Mutating a nanobody against a nucleotidyltransferase domain protein

The target is the polymerase beta nucleotidyltransferase domain-containing protein from Coriobacteriia.

Target sequence: MLTIEDIAEALREAVAPYDVRAGYLFGSFARGEEERQSDVDVRLECGHDVNYSDLLSMQELLEERLGRSVEIVTNPPEFMRPAFRKRIQQDEVLLYETA

Starting nanobody, numbered sequentially along the chain: EVQLVESGGGLVQPGGSLRLSCAASGFTFSIYNMGWFRQAPGQEREFVALIRVVLGGPDYSDSAKGRFTISRDNAKNTVYLQMNSLKPEDTGVYFCAADREGYVRPRPERFQYWGQGTQVTVSS

Co-folded model of the target and the binder:
């Protein structure tokens, strides 16, 4: 059974080489509603120099470590559609943050 | 009403150039990631290029790198695709698309709005 602590550990390793400032879990895992095949949904706050290749590398490592599909979003919640933003605001669990 | 309207397609010889435009209306253009996809007959829509609002640098498919350039003009609510060194395999309908959550993987199902497409044909 994949836990939030497992996801947080994998995230810390995946983002370590990059300027990632914060990472949040959302979706079914954050709500405790996950199923065997549920995706892991993560929102990242990154520095401006983080590029697509970096993000793809992070996503691939996460998928390898967690054994399931991972979705990453990078826009701030204020840009997101209202319904999506509301779910994130209600559900988000901080997994990773730099000092 | 949200609209994305592509233009600039046409018939061009191999090695030629085209500049596609996508005029957007009905939403706050400056907060959307904007992308181009293409589709040949009988094929799935294929990612071509994406320009993001938050992170640096445009993203390109392997086939587009070095030949295509995506850019945006927020004052005109328009995204562009400059296509150089065109090849017959670039033939297809080119679609403009918009996403405001910022998904990393540029899969068609993650984009909320789509244009009708503009035909690009590369043939001698």
């Amino acid at each position: 059974m994949l836990t939030i602590e497992d996801i947080a550990e994998a995230l810390r390793e995946a983002v370590a080489p990059y300027d990632v400032r914060a990472g949040y879990l959302f979706g079914s895992f954050a709500r405790g509603e996950e199923e065997r095949q549920s995706d892991v949904d993560v929102r990242l706050e990154c520095g401006h120099d983080v590029n697509y290749s970096d993000l793809l590398s992070m996503q691939e490592l996460l998928e390898e470590r967690l054994g399931r599909s991972v979705e990453i979003v990078t826009n701030p919640p204020e840009f997101m559609r209202p319904a999506f933003r509301k779910r994130i605001q209600q559900d988000e669990v901080l997994l990773y943050e730099t000092a | 009403e949200v609209q994305l309207v592509e233009s600039g397609g046409g018939l061009v010889q191999p090695g030629g150039s085209l500049r596609l435009s996508c005029a957007a209306s009905g939403f706050t253009f400056s907060i959307y990631n904007m992308g181009w996809f293409r589709q040949a007959p009988g094929q799935e829509r294929e990612f071509v290029a994406l320009i993001r609002v938050v992170l640096g640098g445009p993203d390109y498919s392997d086939s587009a790198k070095g030949r295509f350039t995506i850019s945006r003009d927020n004052a005109k609510n328009t995204v562009y695709l400059q296509m150089n060194s065109l090849k017959p395999e670039d033939t297809g309908v080119y679609f403009c698309a918009a996403d405001r959550e910022g998904y990393v993987r540029p899969r068609p199902e993650r984009f909320q709005y789509w244009g009708q497409g503009t035909q690009v044909t590369v043939s001698s």

All structures and binding effects here are computed rather than measured.

1. The first variant combines Arg105Gln and Arg110Lys in CDR3. Arg105 lies against target Gln59 and forms a salt bridge with target Glu63, while Arg110 rests on target Glu71 and pairs with its charge. Following these mutations, predicted binding is essentially unaltered. Gln105 keeps the Gln59 contact but loses the salt bridge, and Lys110 still pairs with Glu71. The bridge to Glu63 appears dispensable. The starting design remains the baseline.

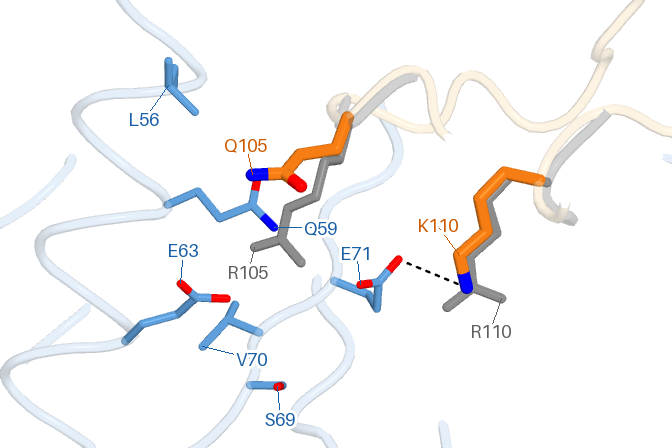
Arg105Gln and Arg110Lys near target Gln59, Glu63 and Glu71, with old side chains gray, new ones orange and target residues blue. In every panel, a dashed line is a polar contact in that particular model; the description keeps to bonds found in a majority of the models.

2. Arg100Leu replaces a CDR3 arginine that hydrogen-bonds to the backbone of target Phe79 and Met80 and leans on Met80 and Arg81. Introducing it decreases predicted affinity. Leucine still touches Met80 and Arg81, but its side chain cannot donate hydrogen bonds, and binder Glu101 also loses its bond to the Arg81 backbone. Those polar links probably anchor CDR3 to this target loop, and Arg100 stays.

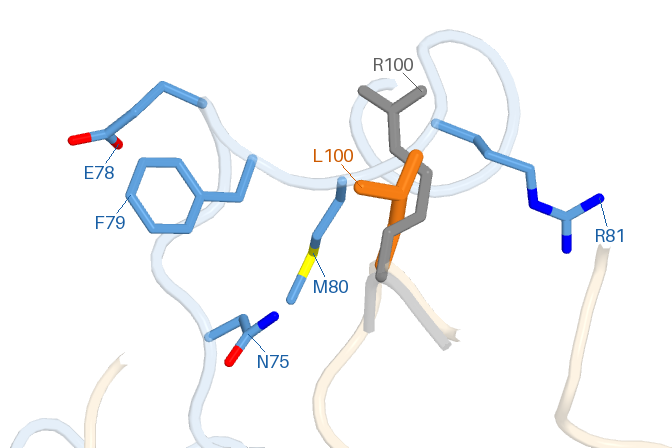
Arg100Leu beside target Asn75, Phe79, Met80 and Arg81.

3. Arg105Thr changes only the arginine that reaches Gln59 and Glu63 on a target helix. This variant is predicted to bind about as well as the baseline and is not carried forward. Threonine hydrogen-bonds to Gln59 and gives up the salt bridge, again suggesting that a neutral polar residue can serve here.

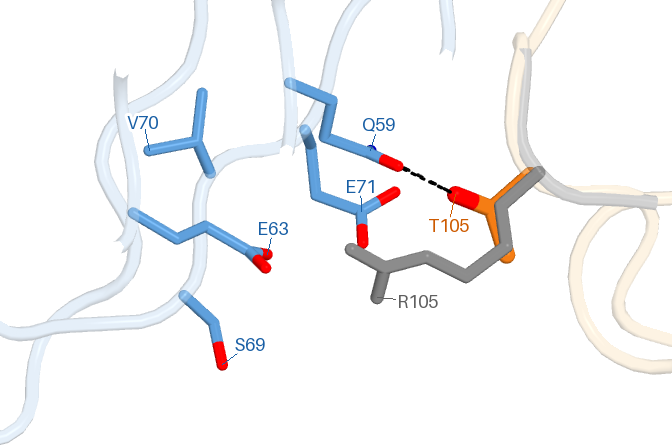
Arg105Thr beside target Gln59, Glu63 and Glu71.

4. Consider Arg110Asn with Tyr113Thr, both in CDR3. Arg110 forms a salt bridge with Glu71 on a target strand, while Tyr113 has no lasting contact with the target. The pair helps predicted binding and enters the baseline. Asn110 hydrogen-bonds to Glu71, Thr113 also lacks a lasting contact, and binder Arg52 now meets target Tyr52. These contacts do not clearly explain the gain, and neither mutation can be credited alone.

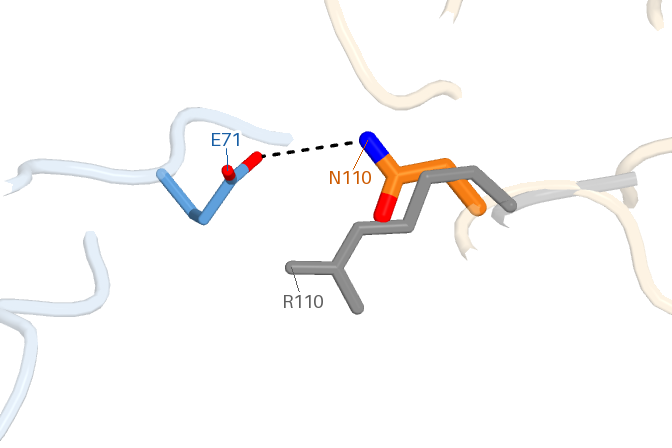
Arg110Asn beside target Glu71.

5. Tyr103Asn swaps a CDR3 ring that rests on target Val73 for a small amide. The mutation weakens predicted binding and is dropped. Asparagine only grazes target Ile72 and Val73, and binder Val104 loses its contact with target Tyr52. This hydrophobic stretch of strand probably needs a larger side chain to cover it.

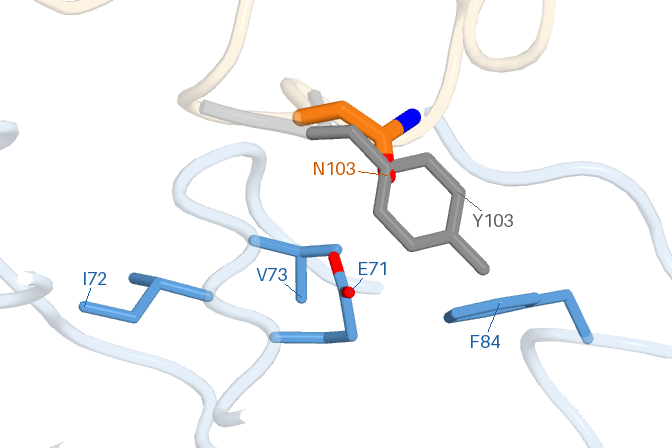
Tyr103Asn beside target Glu71, Ile72, Val73 and Phe84.

6. Asp59Phe alters a CDR2 residue that sits against Tyr52 on a target helix. Following this mutation, modelled binding is enhanced, and Phe59 joins the baseline. The new ring contacts the same tyrosine, as binder Leu50 now does. Binder Arg52 gains a hydrogen bond to target Thr74, and binder Val104 trades its packing against Tyr52 for a backbone hydrogen bond. An aromatic ring likely suits the tyrosine better than a carboxylate, which is costly to shield from water.

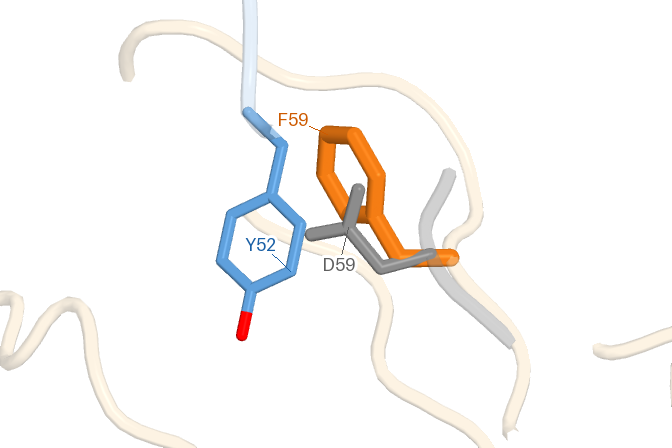
Asp59Phe beside target Tyr52.

7. Glu101Leu and Arg105Met remove charges from CDR3. Glu101 nestles among target Met80, Arg81 and Phe84, forming a salt bridge with Arg81 and a hydrogen bond to its backbone. In this baseline, Arg105 pairs with target Glu63 and Glu71 and bonds to the Val70 backbone. Introducing both mutations decreases predicted affinity, so neither is kept. Leu101 touches target Val73, Met80 and Phe84 but releases Arg81, while Met105 touches only target Gln59. Hydrophobic contact apparently fails to repay the polar losses, though each mutation's share is unknown.

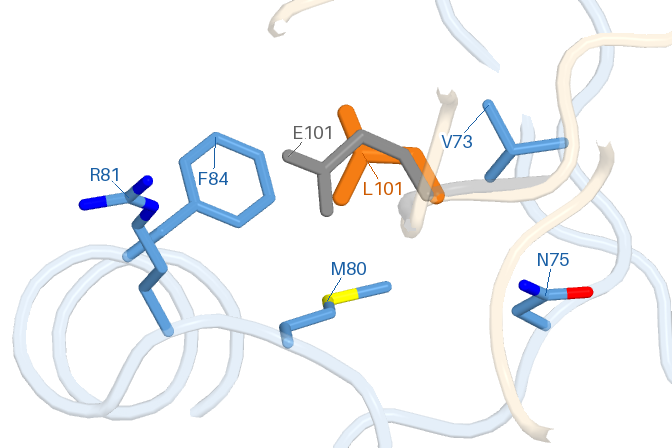
Glu101Leu among target Val73, Met80, Arg81 and Phe84.

8. Glu101Met replaces the partner of target Arg81, and Asn110Arg replaces the amide bonded to target Glu71. The variant is predicted to bind far worse and is discarded. Met101 reaches target Phe26, Val73, Met80 and Phe84, but not Arg81. Arg110 forms salt bridges with target Asp39 and Glu71, while binder Arg105 loses its links to Val70 and Glu71. Releasing Arg81 may be costly, and the binder's arginines may also compete for Glu71.

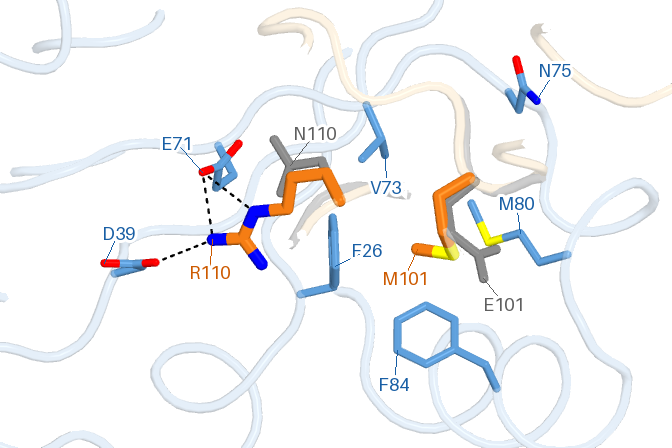
Glu101Met and Asn110Arg with target Phe26, Asp39, Glu71, Val73, Met80 and Phe84.

9. Take Phe59Leu, which puts an aliphatic side chain in place of the ring lying against target Tyr52. It hurts predicted binding, so Phe59 stays. Leucine still touches the tyrosine, and binder Val104 regains its packing there. Hydrophobicity alone seems insufficient: the broad, flat ring probably makes the better fit.

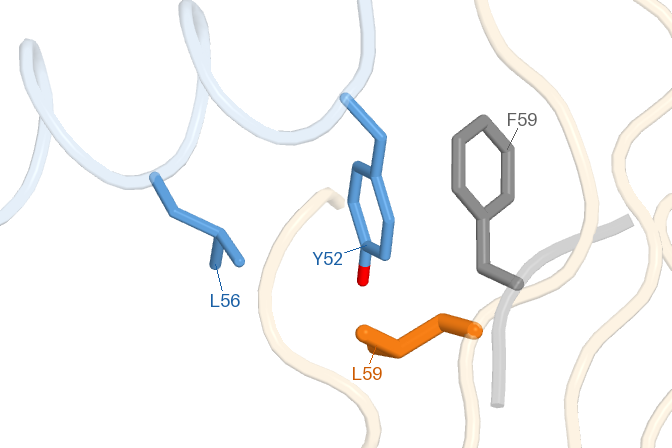
Phe59Leu beside target Tyr52 and Leu56.

10. Leu55Ile comes with Glu101Leu. The binder's Leu55, in CDR2, contacts the target's Cys46, Leu55 and Thr74, while Glu101 holds target Arg81. The pair weakens predicted binding and is set aside. Ile55 keeps its neighbors and adds target Val50 and Asn51, but Leu101 again lets go of Arg81. That recurring loss is a plausible cause, although the isoleucine's own effect cannot be separated.

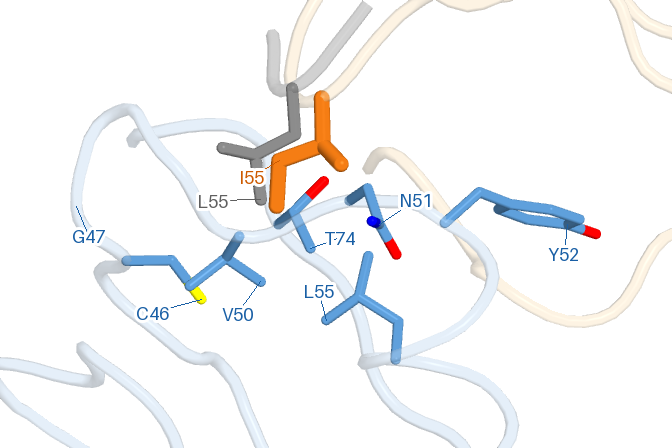
Leu55Ile among target Cys46, Val50, Asn51, Leu55 and Thr74.

11. Arg100Leu returns on the current baseline, where the arginine still hydrogen-bonds to the backbone of target Phe79 and Met80. Following the mutation, predicted binding is reduced, and Arg100 is retained. Leucine lies against target Phe79, Met80 and Arg81 and keeps the main-chain bond to Asn75. With no contacts lost elsewhere this time, the missing side-chain hydrogen bonds are the likeliest explanation.

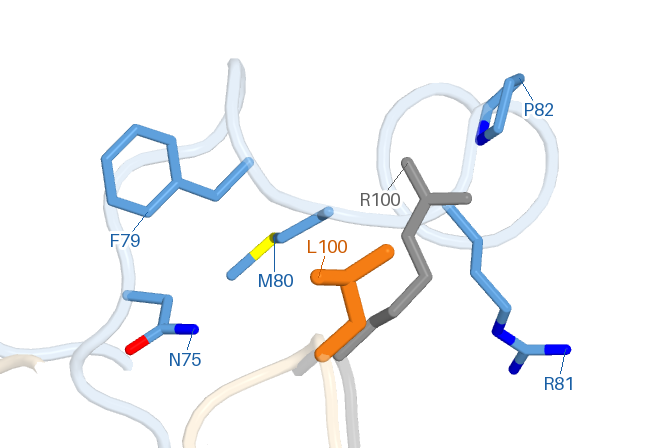
Arg100Leu beside target Phe79, Met80, Arg81 and Pro82.

12. Asn33Ser and Leu55Lys alter CDR1 and CDR2. Asn33 only brushes target Asn75, while binder Leu55 sits among the target's Cys46, Leu55 and Thr74. Introducing them leaves predicted affinity about the same, and the baseline stands. Ser33 makes no lasting contact, while Lys55 rests on target His48 and hydrogen-bonds to the backbone of Gly47 and His48. These bonds may offset the lost hydrophobic packing and a lost bond from binder Gly102 to target Thr74.

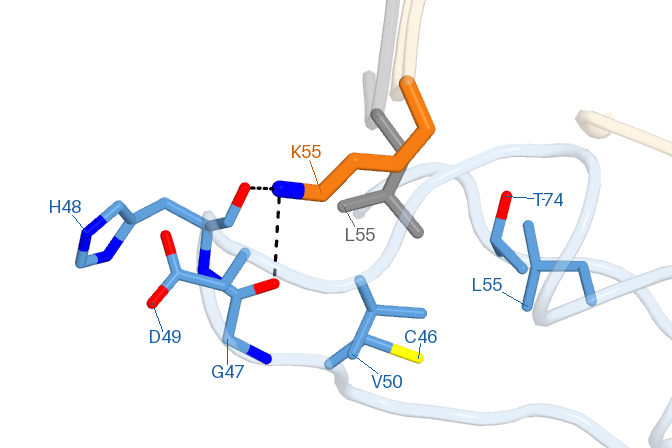
Leu55Lys near target Cys46, Gly47, His48, Leu55 and Thr74.

13. Phe59Asp and Asn110Arg restore starting residues, replacing the ring on target Tyr52 and the amide bonded to target Glu71. The variant is expected to bind worse and is not adopted. Arg110 pairs with target Asp39 and Glu71, and Asp59 still touches Tyr52. However, binder Leu50 leaves Tyr52, binder Arg52 loses its bond to target Thr74, and binder Leu55 leaves target Cys46. The salt bridges apparently do not make up for a less well seated CDR2.

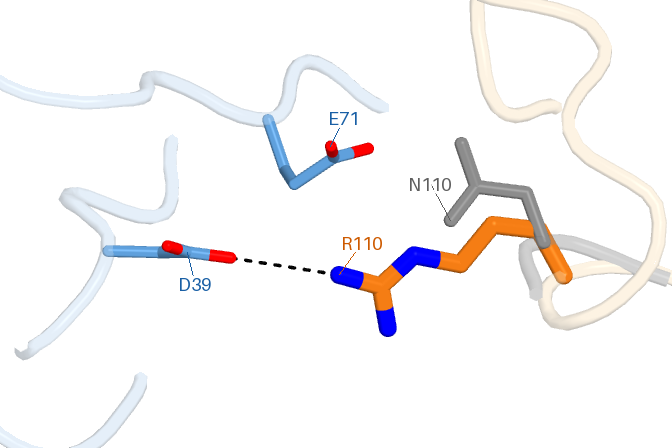
Asn110Arg beside target Asp39 and Glu71.

14. Now consider Val54Gly with Phe59Asp, both in CDR2. Val54 rests on target Phe79, and Phe59 on target Tyr52. The combination hurts predicted binding, leaving the baseline in place. Gly54 gives up Phe79 for a backbone hydrogen bond to target His48. Asp59 touches Tyr52, but the same supporting contacts of binder Leu50, Arg52 and Leu55 disappear. Losing the ring could account for the result, so the value of Val54 remains uncertain.

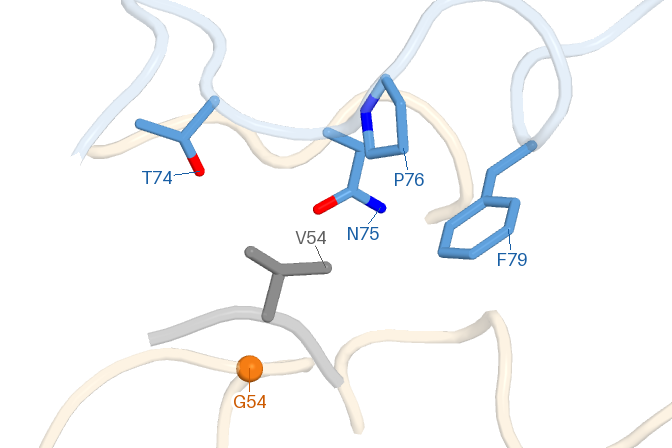
Val54Gly near target Thr74, Asn75, Pro76 and Phe79.

15. Gly102Gln adds a side chain where the CDR3 backbone hydrogen-bonds to target Thr74. The mutation greatly weakens predicted binding and is rejected. Glutamine keeps the backbone pairing and hydrogen-bonds to target Thr74 and Asn75, while binder Ile31 loses touch with target Phe79. The contacts alone do not explain so large a drop. Glycine may permit a close approach or a backbone shape that glutamine strains.

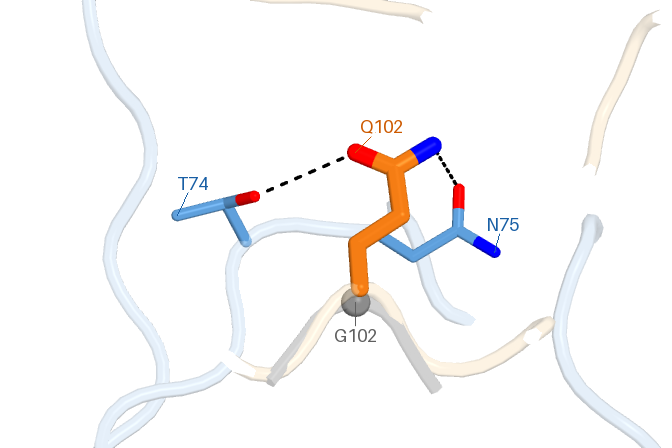
Gly102Gln beside target Thr74 and Asn75.

16. Glu101Gly removes the side chain that lies against target Met80 and Phe84 and pairs with Arg81. Following this mutation, predicted binding is sharply reduced, so Glu101 stays. Only the backbone pairing with target Asn75 survives at this position. Because the mutation comes alone, it points directly to the glutamate's importance, probably through both charge pairing and packing, though glycine may also loosen the loop.

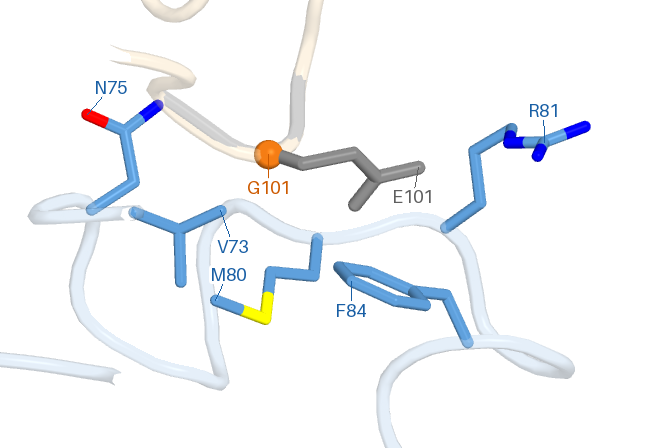
Glu101Gly among target Asn75, Met80, Arg81 and Phe84.

17. Arg100Ile and Pro106Phe both alter CDR3. Arg100 bonds to the backbone of target Phe79 and Met80, while Pro106 scarcely reaches target Tyr52. Introducing the pair greatly decreases predicted affinity, and it is not kept. Ile100 touches target Phe79 and Arg81 without those bonds, and binder Glu101 loses its bond to the Arg81 backbone. Phe106 settles against Tyr52 as binder Leu50 loses contact with it. Missing hydrogen bonds, crowding at the tyrosine and the loss of proline's rigidity could all contribute.

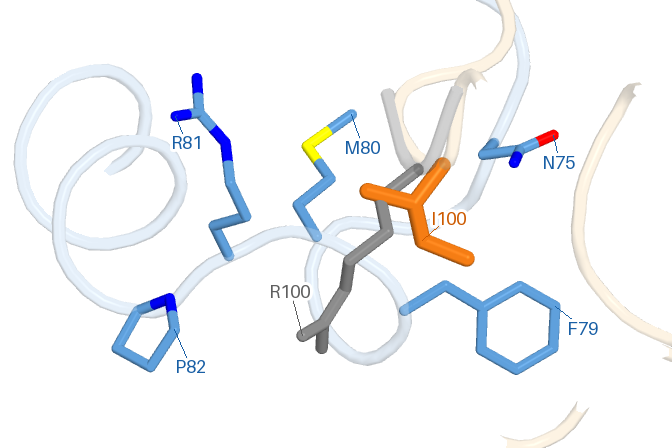
Arg100Ile beside target Asn75, Phe79, Met80 and Arg81.

The best design is variant 6, which carries Asp59Phe, Arg110Asn and Tyr113Thr. It is predicted to bind far better than the starting nanobody, and its interface is modelled with confidence.

Final sequence: EVQLVESGGGLVQPGGSLRLSCAASGFTFSIYNMGWFRQAPGQEREFVALIRVVLGGPFYSDSAKGRFTISRDNAKNTVYLQMNSLKPEDTGVYFCAADREGYVRPRPENFQTWGQGTQVTVSS

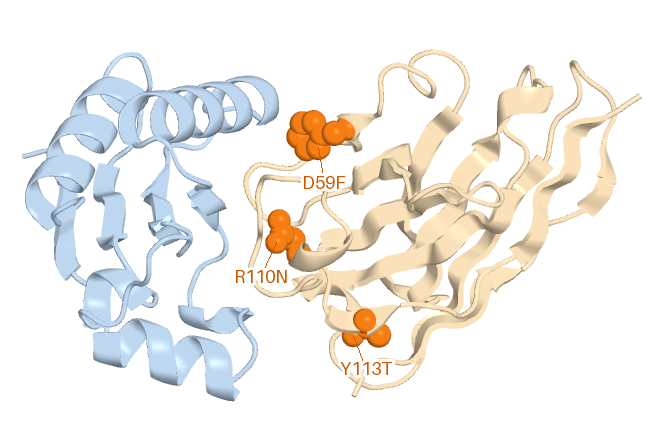
The whole final complex, with the target pale blue, the binder pale orange and the side chains changed by Asp59Phe, Arg110Asn and Tyr113Thr as orange spheres.

Against this target, the predictions favor a CDR3 that pairs its backbone with target Ile72, Thr74 and Asn75, through binder Val104, Gly102 and Glu101. They favor arginine at binder position 100 to hydrogen-bond to the target's loop backbone, glutamate at 101 to engage target Arg81, glycine at 102, and a large side chain such as tyrosine at 103 to cover target Val73. In CDR2, they favor an aromatic ring at position 59 against target Tyr52, where phenylalanine outperforms both aspartate and leucine.

Binder Asn110 and Thr113 are favored as a pair. Position 105 tolerates neutral polar residues in the starting design, and position 55 tolerates lysine alongside Ser33. The changes to avoid, by these predictions, are aliphatic replacements at 100 or 101, glycine at 101, glutamine at 102 and smaller substitutes for the rings at 59 and 103. Several of these gain new contacts and still lose predicted affinity, so each added contact should be weighed against what it displaces.